Designing a minibinder against S-adenosylmethionine decarboxylase proenzyme

The target was S-adenosylmethionine decarboxylase proenzyme from the Parcubacteria group.

Target sequence: MKNETTEESGTCTFGVHFTLDGYGGNPEKLNDPDLMSRILNELPEKLGMEKLTEPIVKYAEPRNIKDGGGYSGFVMIAESHISIHCFPKKKFVSIDAYTCKDEMDTETIEKYFRGAYDLQETEVQFFKRGLKFPKEDLA

Starting binder: GYSDEDEQFLQAFKRQARPRFERSTGGQIEEALAHFRDMAQELLDFGLHPEAVQLMYRATEEYAAEARRRNS

Structure prediction before any mutation:
């Protein structure tokens, strides 16, 4: 039975969320706002996506004990956005990318960040957003 | 104060949000609402001017209300 699958997949409004947690990174690179800005300018191009804004890069004060403080960056693109949160005292980086497209080249993104921050280990997750509320087709 | 950068982000936000709500029905409206509220909050955390973020929340509520009316 295939009468519903094609239409539903062609009109899907669920977002796809990619996360990468990187460990053992280079503290000097993780504390470098110019590197972060360069990454946020380069990565959309590598993914074939149009930027809508220039990147924002700001020093984020610790919000809790685990943050430790560090630079964070955000760029908005036509179908998605990318954010980066660096914690140089913890040699840690957290990356979020959300897109309305059905696919994202996660291997390319992971390899890019491993090289950019000299990460020793990474933890990657890829899942659909908006699954907290089951679909109800009631009229 | 409120800068050209704040305005650029507000307009980009609306450019993404409006079409998402226009094509949403039923539970998809709530999913879109959650998504754009999270994005607006993230932008506030990145230091966007609070007035721009408030306008993002208002736009999100307006688009959701329009979508709900269309689907009632």
């Amino acid at each position: 039975m295939k009468n519903e699958t094609t239409e539903e997949s062609g009109t899907c409004t669920f977002g796809v969320h990619f996360t990468l947690d990187g460990y053992g990174g280079n503290p000097e690179k993780l504390n470098d706002p110019d590197l972060m800005s360069r990454i946020l300018n380069e990565l959309p191009e590598k993914l074939g996506m149009e930027k809508l804004t220039e990147p924002i890069v700001k020093y984020a004060e610790p919000r809790n004990i685990k943050d430790g403080g560090g630079y964070s960056g955000f760029v908005m693109i036509a179908e998605s956005h990318i954010s980066i949160h660096c914690f140089p005292k913890k040699k840690f980086v957290s990356i979020d990318a959300y897109t309305c497209k059905d696919e994202m080249d996660t291997e390319t993104i992971e390899k890019y960040f491993r090289g950019a921050y000299d990460l020793q280990e990474t933890e990657v997750q890829f899942f659909k957003r908006g699954l907290k509320f089951p679909k109800e087709d009631l009229a | 104060g409120y800068s050209d950068e704040d305005e650029q982000f507000l307009q980009a936000f609306k450019r993404q949000a409006r079409p998402r709500f226009e094509r949403s029905t039923g539970g998809q409206i709530e999913e879109a609402l959650a998504h754009f509220r999270d994005m607006a909050q993230e932008l506030l955390d990145f230091g966007l001017h609070p007035e721009a973020v408030q306008l993002m929340y208002r736009a999100t509520e307006e688009y959701a209300a329009e979508a709900r009316r269309r689907n009632s």

All structures and effects on binding were predicted by computer rather than measured.

1. The first round applied Q28L/L43I to the starting binder, the initial baseline. In helix 2, Q28 lay against target T13, and L43 against target F74. On a quick pass, the pair seemed binding-neutral in the prediction and was not kept. L28 met target F133 instead, I43 stayed on F74, and binder R20 lost its packing against T13. Isoleucine probably supplied much the same hydrophobic surface as leucine.

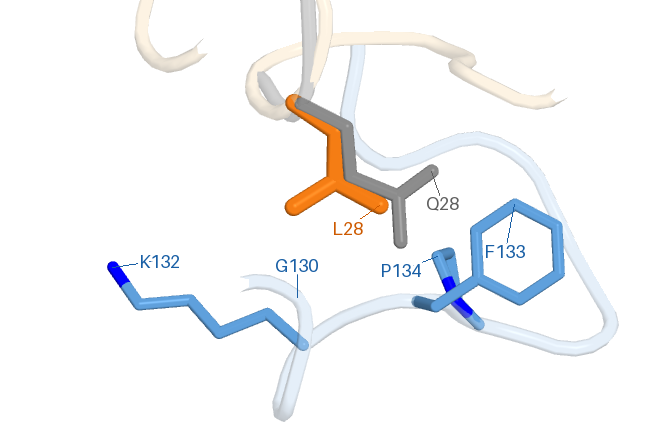
Q28L near target K132 and F133, with the old binder overlaid on the new pose, the old side chain gray, the new one orange and target residues blue. In every panel, a dashed line is a polar contact in that particular model; the text follows the consensus of the predictions, so the two can differ.

2. Next came F9R/H35F. F9, in helix 1, rested on target T53, I56 and F74, while H35, in helix 2, touched target Y98. It seemed that the swaps left predicted affinity lower, and both were dropped. The variant could not be placed reliably on the target. A charge on a largely hydrophobic patch was a plausible cause, though neither swap was tested alone.

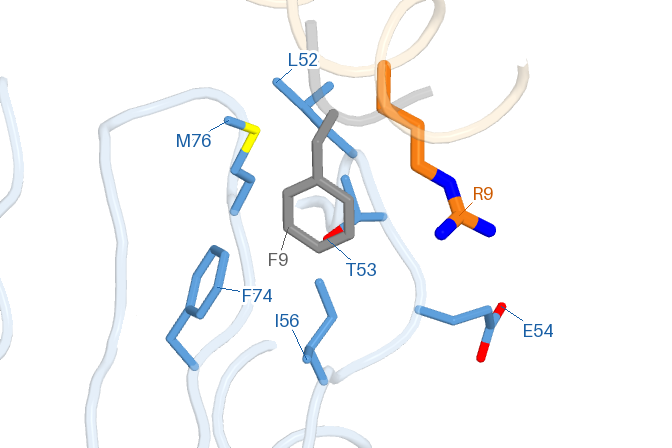
F9R beside target T53, I56 and F74.

3. F13D/E42Q changed binder F13, which grazed target M76 from helix 1, and E42, which lay on target F74 and hydrogen-bonded to S83 from helix 2. As for this pair, modelled binding suffered, and the baseline stood. No dependable pose emerged. Aspartate may have disturbed the binder's own hydrophobic packing, but its effect could not be separated from that of E42Q.

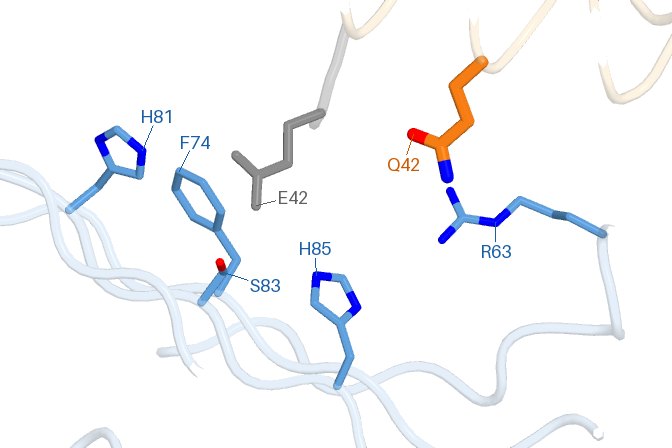
E42Q, overlaid on the earlier design's pose, near target F74, H81 and S83.

4. F46S replaced a helix 2 ring that covered target I56, S72, G73, F74 and H85. In this mutant, computed binding was preserved, and the baseline did not change. Serine only brushed the patch, while binder M39 gained target S80 and binder E42 drew near the like-charged target D96. Despite its broad contact, the ring apparently added little.

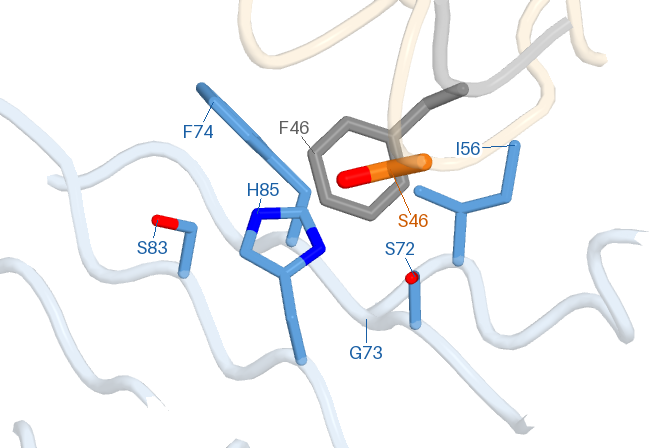
F46S against target I56, S72, G73, F74 and H85.

5. F9Y/H35Y put tyrosine in place of F9, on target T53, I56 and F74, and of H35, on target Y98. With these swaps, the predicted association seemed to improve, and the variant became the baseline. Y9 kept its packing, added target M76, and hydrogen-bonded to T53 and the E54 backbone. Y35 lay against target Y98 and H81, hydrogen-bonding to the latter. Tyrosine's pairing of ring and hydroxyl may have helped at either site.

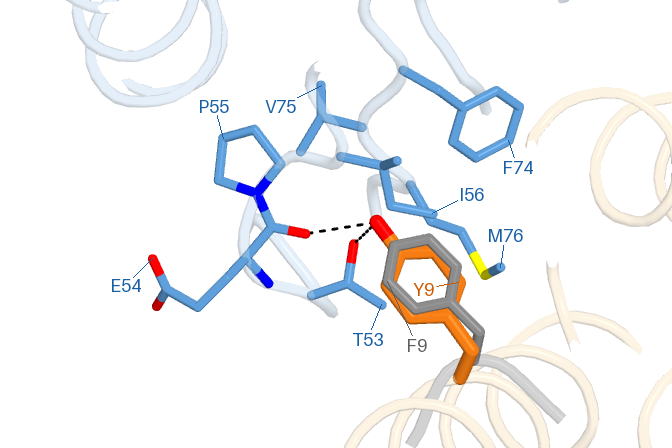
F9Y among target T53, E54, I56, F74 and M76.

6. Y9F removed the hydroxyl that bonded to target T53 and the E54 backbone. The computed outcome of this swap was essentially no change in binding, so Y9 stayed. F9 still sat on target T53, I56 and F74, and new contacts formed elsewhere, including binder R15 with target L52. Because this variant differed from the start only by H35Y, that swap probably carried most of the previous gain.

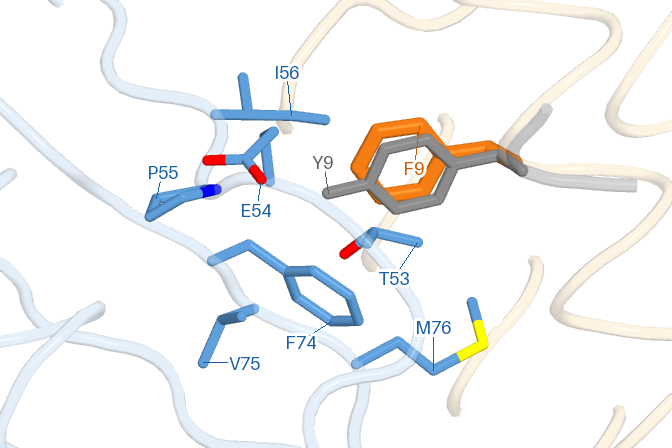
Y9F beside target T53, E54, I56 and F74.

7. F46Y added a hydroxyl to the ring lying on target I56, S72, G73 and F74. At a glance, it seemed to hurt predicted binding, and it was discarded. Without a trustworthy pose, the contacts offered no explanation. The longer side chain may have lacked room against the target's strand.

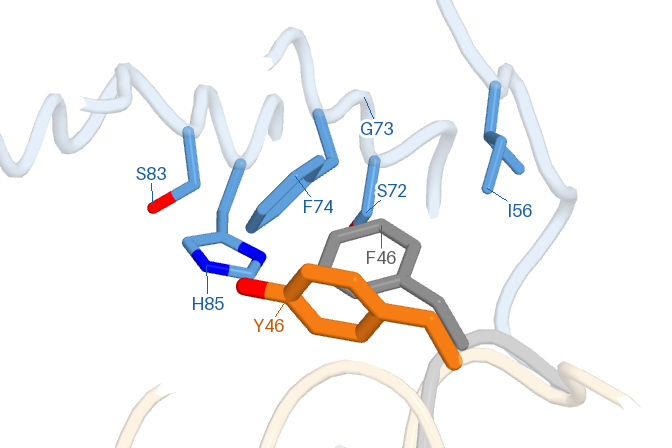
F46Y, overlaid on the earlier design's pose, near target S72, G73 and F74.

8. D45Y/F46M altered neighbours in helix 2, where D45 skimmed target K58 and F46 covered target I56, S72, G73 and F74. The swaps appeared to leave modelled affinity higher, and both entered the baseline. M46 kept the ring's partners, while Y45 lightly touched target K58, A60, S72 and H85. Flexible methionine may have fitted more easily, or tyrosine may have added useful surface, but neither was isolated.

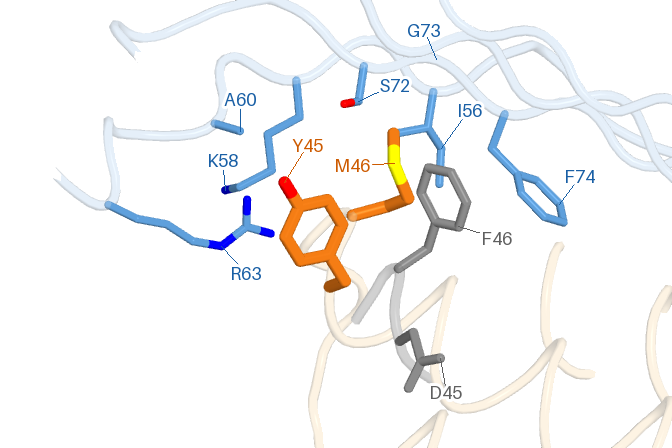
D45Y/F46M with target I56, K58, A60, S72 and F74.

9. Q16F/L43F introduced two rings. Q16, in helix 1, had hydrogen-bonded to the backbone of target I77 and S80 and touched A78 and E79, while binder L43 sat on target F74. In this case, predicted binding suffered badly, and the pair was dropped. No reliable bound structure was found. Crowding at either site was a possible cause.

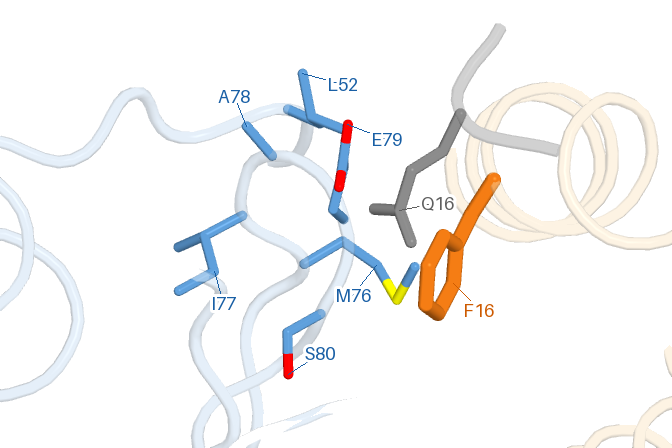
Q16F near target I77, A78, E79 and S80.

10. E5I replaced a helix 1 glutamate that had no consistent partner on the target. The mutant showed enhanced binding in the calculation and became the baseline. I5 only grazed target E54 and I56. However, binder Q8 gained target T53 and a hydrogen bond to the E54 backbone, and binder A12 gained target M76. Binder R20 and E42 lost their hydrogen bonds to target E79 and S83, respectively. The benefit may have been indirect, with helix 1 settling once a negative charge near target E54 was gone.

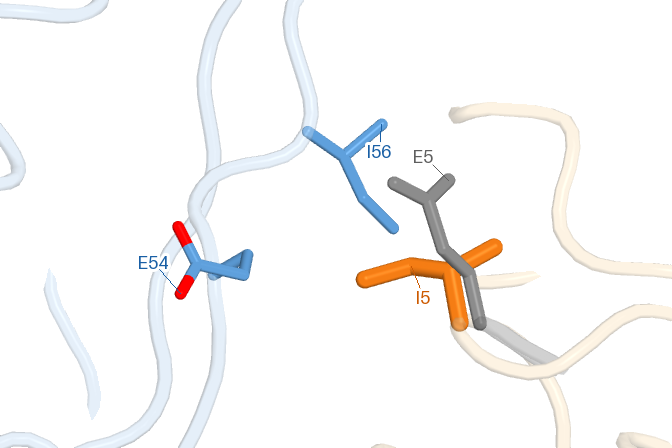
E5I beside target E54 and I56.

11. Q16V shortened the glutamine that touched target M76, A78, E79 and S80 and bonded to the I77 and S80 backbone. With this swap, the modelled association seemed to improve, and valine was carried forward. V16 gave up those bonds but stayed against M76, A78 and S80. New hydrogen bonds joined binder Y9 and R20 to the backbone of target I56 and F14, respectively, and binder Y35 to target S80. A compact nonpolar residue probably let the surrounding interface seat better.

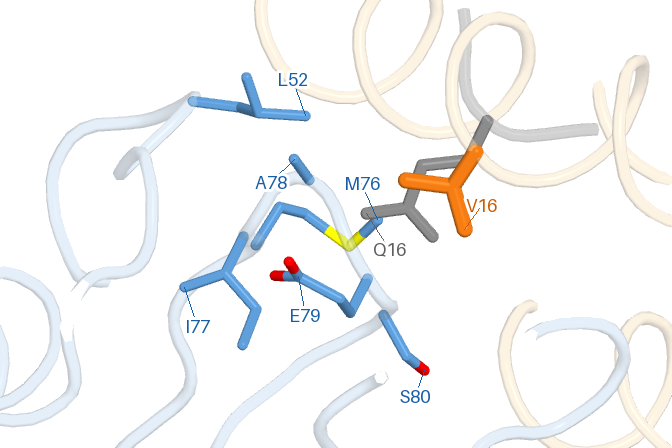
Q16V against target M76, A78 and S80.

12. Y35F took the hydroxyl from a tyrosine that bonded to target S80 and leaned on Y98. The predicted result for binding was no real change, and Y35 remained. F35 lay against target F14 and Y98, while binder R20 lost its bond to the F14 backbone. This suggested that the ring mattered more than the hydroxyl.

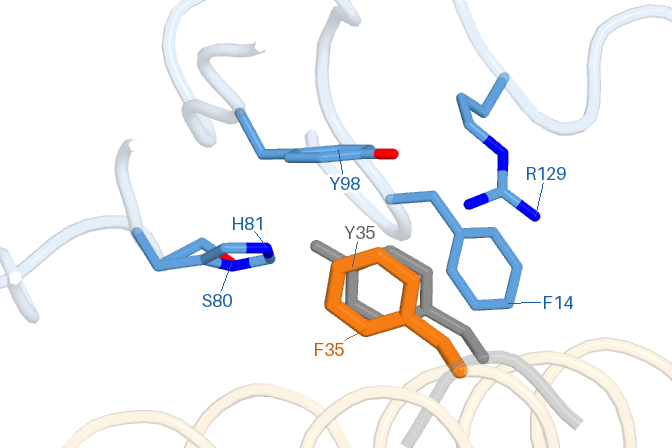
Y35F among target F14, S80, H81 and Y98.

13. A32L enlarged a helix 2 alanine that made no lasting contact with the target. A quick look at the prediction suggested a binding-neutral swap, and it was set aside. L32 reached target T13 and F14, but binder R20 again lost its bond to the F14 backbone. The gain and loss may have cancelled.

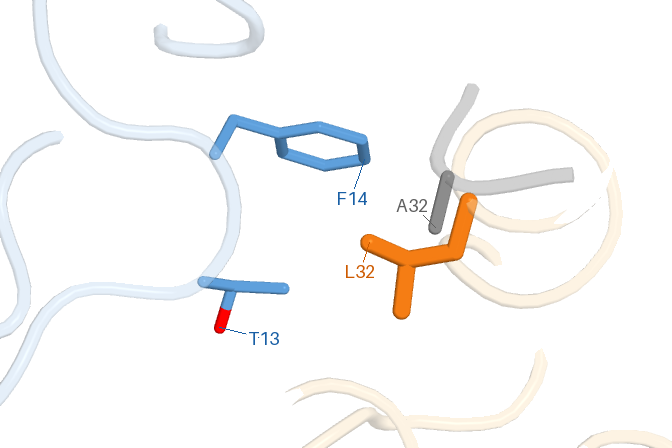
A32L beside target T13 and F14.

14. M46W replaced the methionine resting on target I56, S72, G73 and F74. It seemed to leave computed affinity far lower, so M46 stayed. Tryptophan kept those partners and added target K58 and H85. Elsewhere, binder Y9 and R20 lost their bonds to the backbone of target I56 and F14, and binder E42 came off target F74. The bulky ring probably won local contact by displacing the rest of the binder.

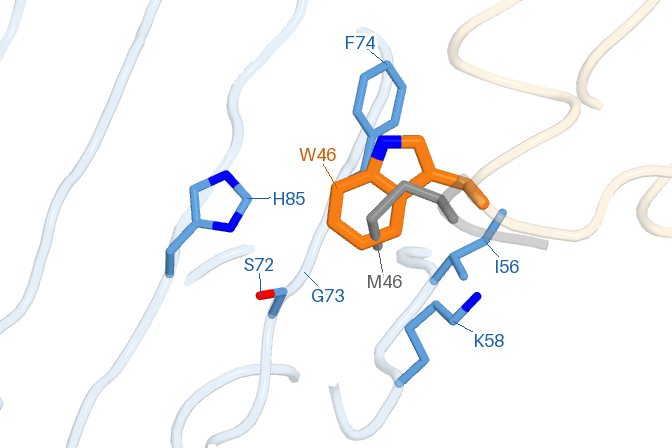
M46W against target I56, K58, F74 and H85.

15. R23L changed a helix 1 arginine that made only glancing contact with target T13. Here, modelled binding was unaffected, and the baseline was retained. L23 found no stable partner, which suggested that this position lay outside the working interface.

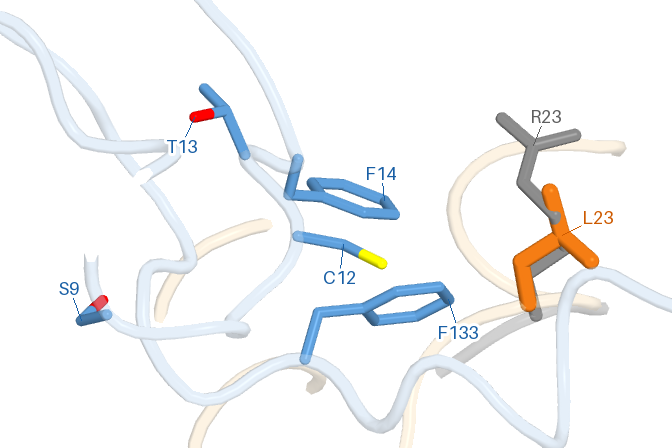
R23L near target C12, T13 and F14.

16. Y9F/M46F restored two starting residues. Y9 had lain on target T53, I56, F74 and M76, bonding to T53 and the backbone of E54, I56 and F74, while M46 covered target I56, S72, G73 and F74. With both swaps, the predicted association seemed to deteriorate sharply, and neither was kept. Each ring held the same packing partners, but position 9 lost its hydrogen bonds. Binder V16 also shifted from target S80 to E79, and binder R20 lost its bond to target F14. The hydroxyl may have come to matter since round 6, or the rigid ring at 46 may have fitted poorly, or both.

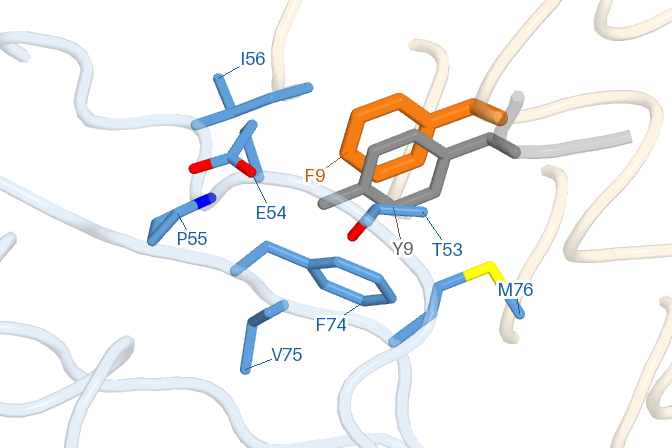
Y9F with target T53, E54, I56, F74 and M76.

The best design was the baseline from round 11, carrying E5I/F9Y/Q16V/H35Y/D45Y/F46M. It was predicted to bind far better than the start, with a confidently modelled interface.

Final binder: GYSDIDEQYLQAFKRVARPRFERSTGGQIEEALAYFRDMAQELLYMGLHPEAVQLMYRATEEYAAEARRRNS

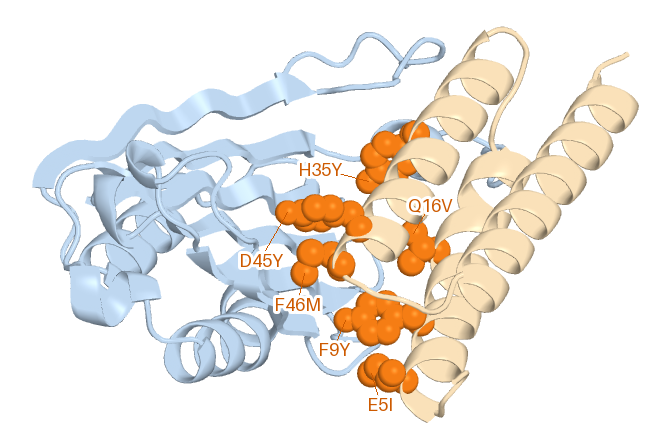
The whole final complex, with the target pale blue, the binder pale orange and side chains that differ from the start as orange spheres.

Overall, the predictions favored two helices covering the target's hydrophobic strand residues I56, F74 and M76. On helix 1, they favored an aromatic residue at binder position 9, with tyrosine the safer choice, although its hydroxyl was dispensable in an earlier baseline. Compact, nonpolar valine was preferred to glutamine at 16, and isoleucine to glutamate at 5. Binder Q8, A12, R15 and R20 supplied supporting contacts, including a salt bridge from R15 to target E50, but were never varied.

On helix 2, the predictions favored tyrosine or phenylalanine at 35, against target Y98. Binder M39 lay on target M76 and H81, and binder E42 and L43 on target F74. Methionine at 46 was favored together with tyrosine at 45, and since serine was tolerated at 46, avoiding bulk there seemed more important than filling the site.

The predictions disfavored tyrosine and especially tryptophan at 46. They also disfavored F9R/H35F, F13D/E42Q, Q16F/L43F and Y9F/M46F, each judged only as a pair. Leucine at 23, 28 or 32, near the target's loops, brought no predicted gain.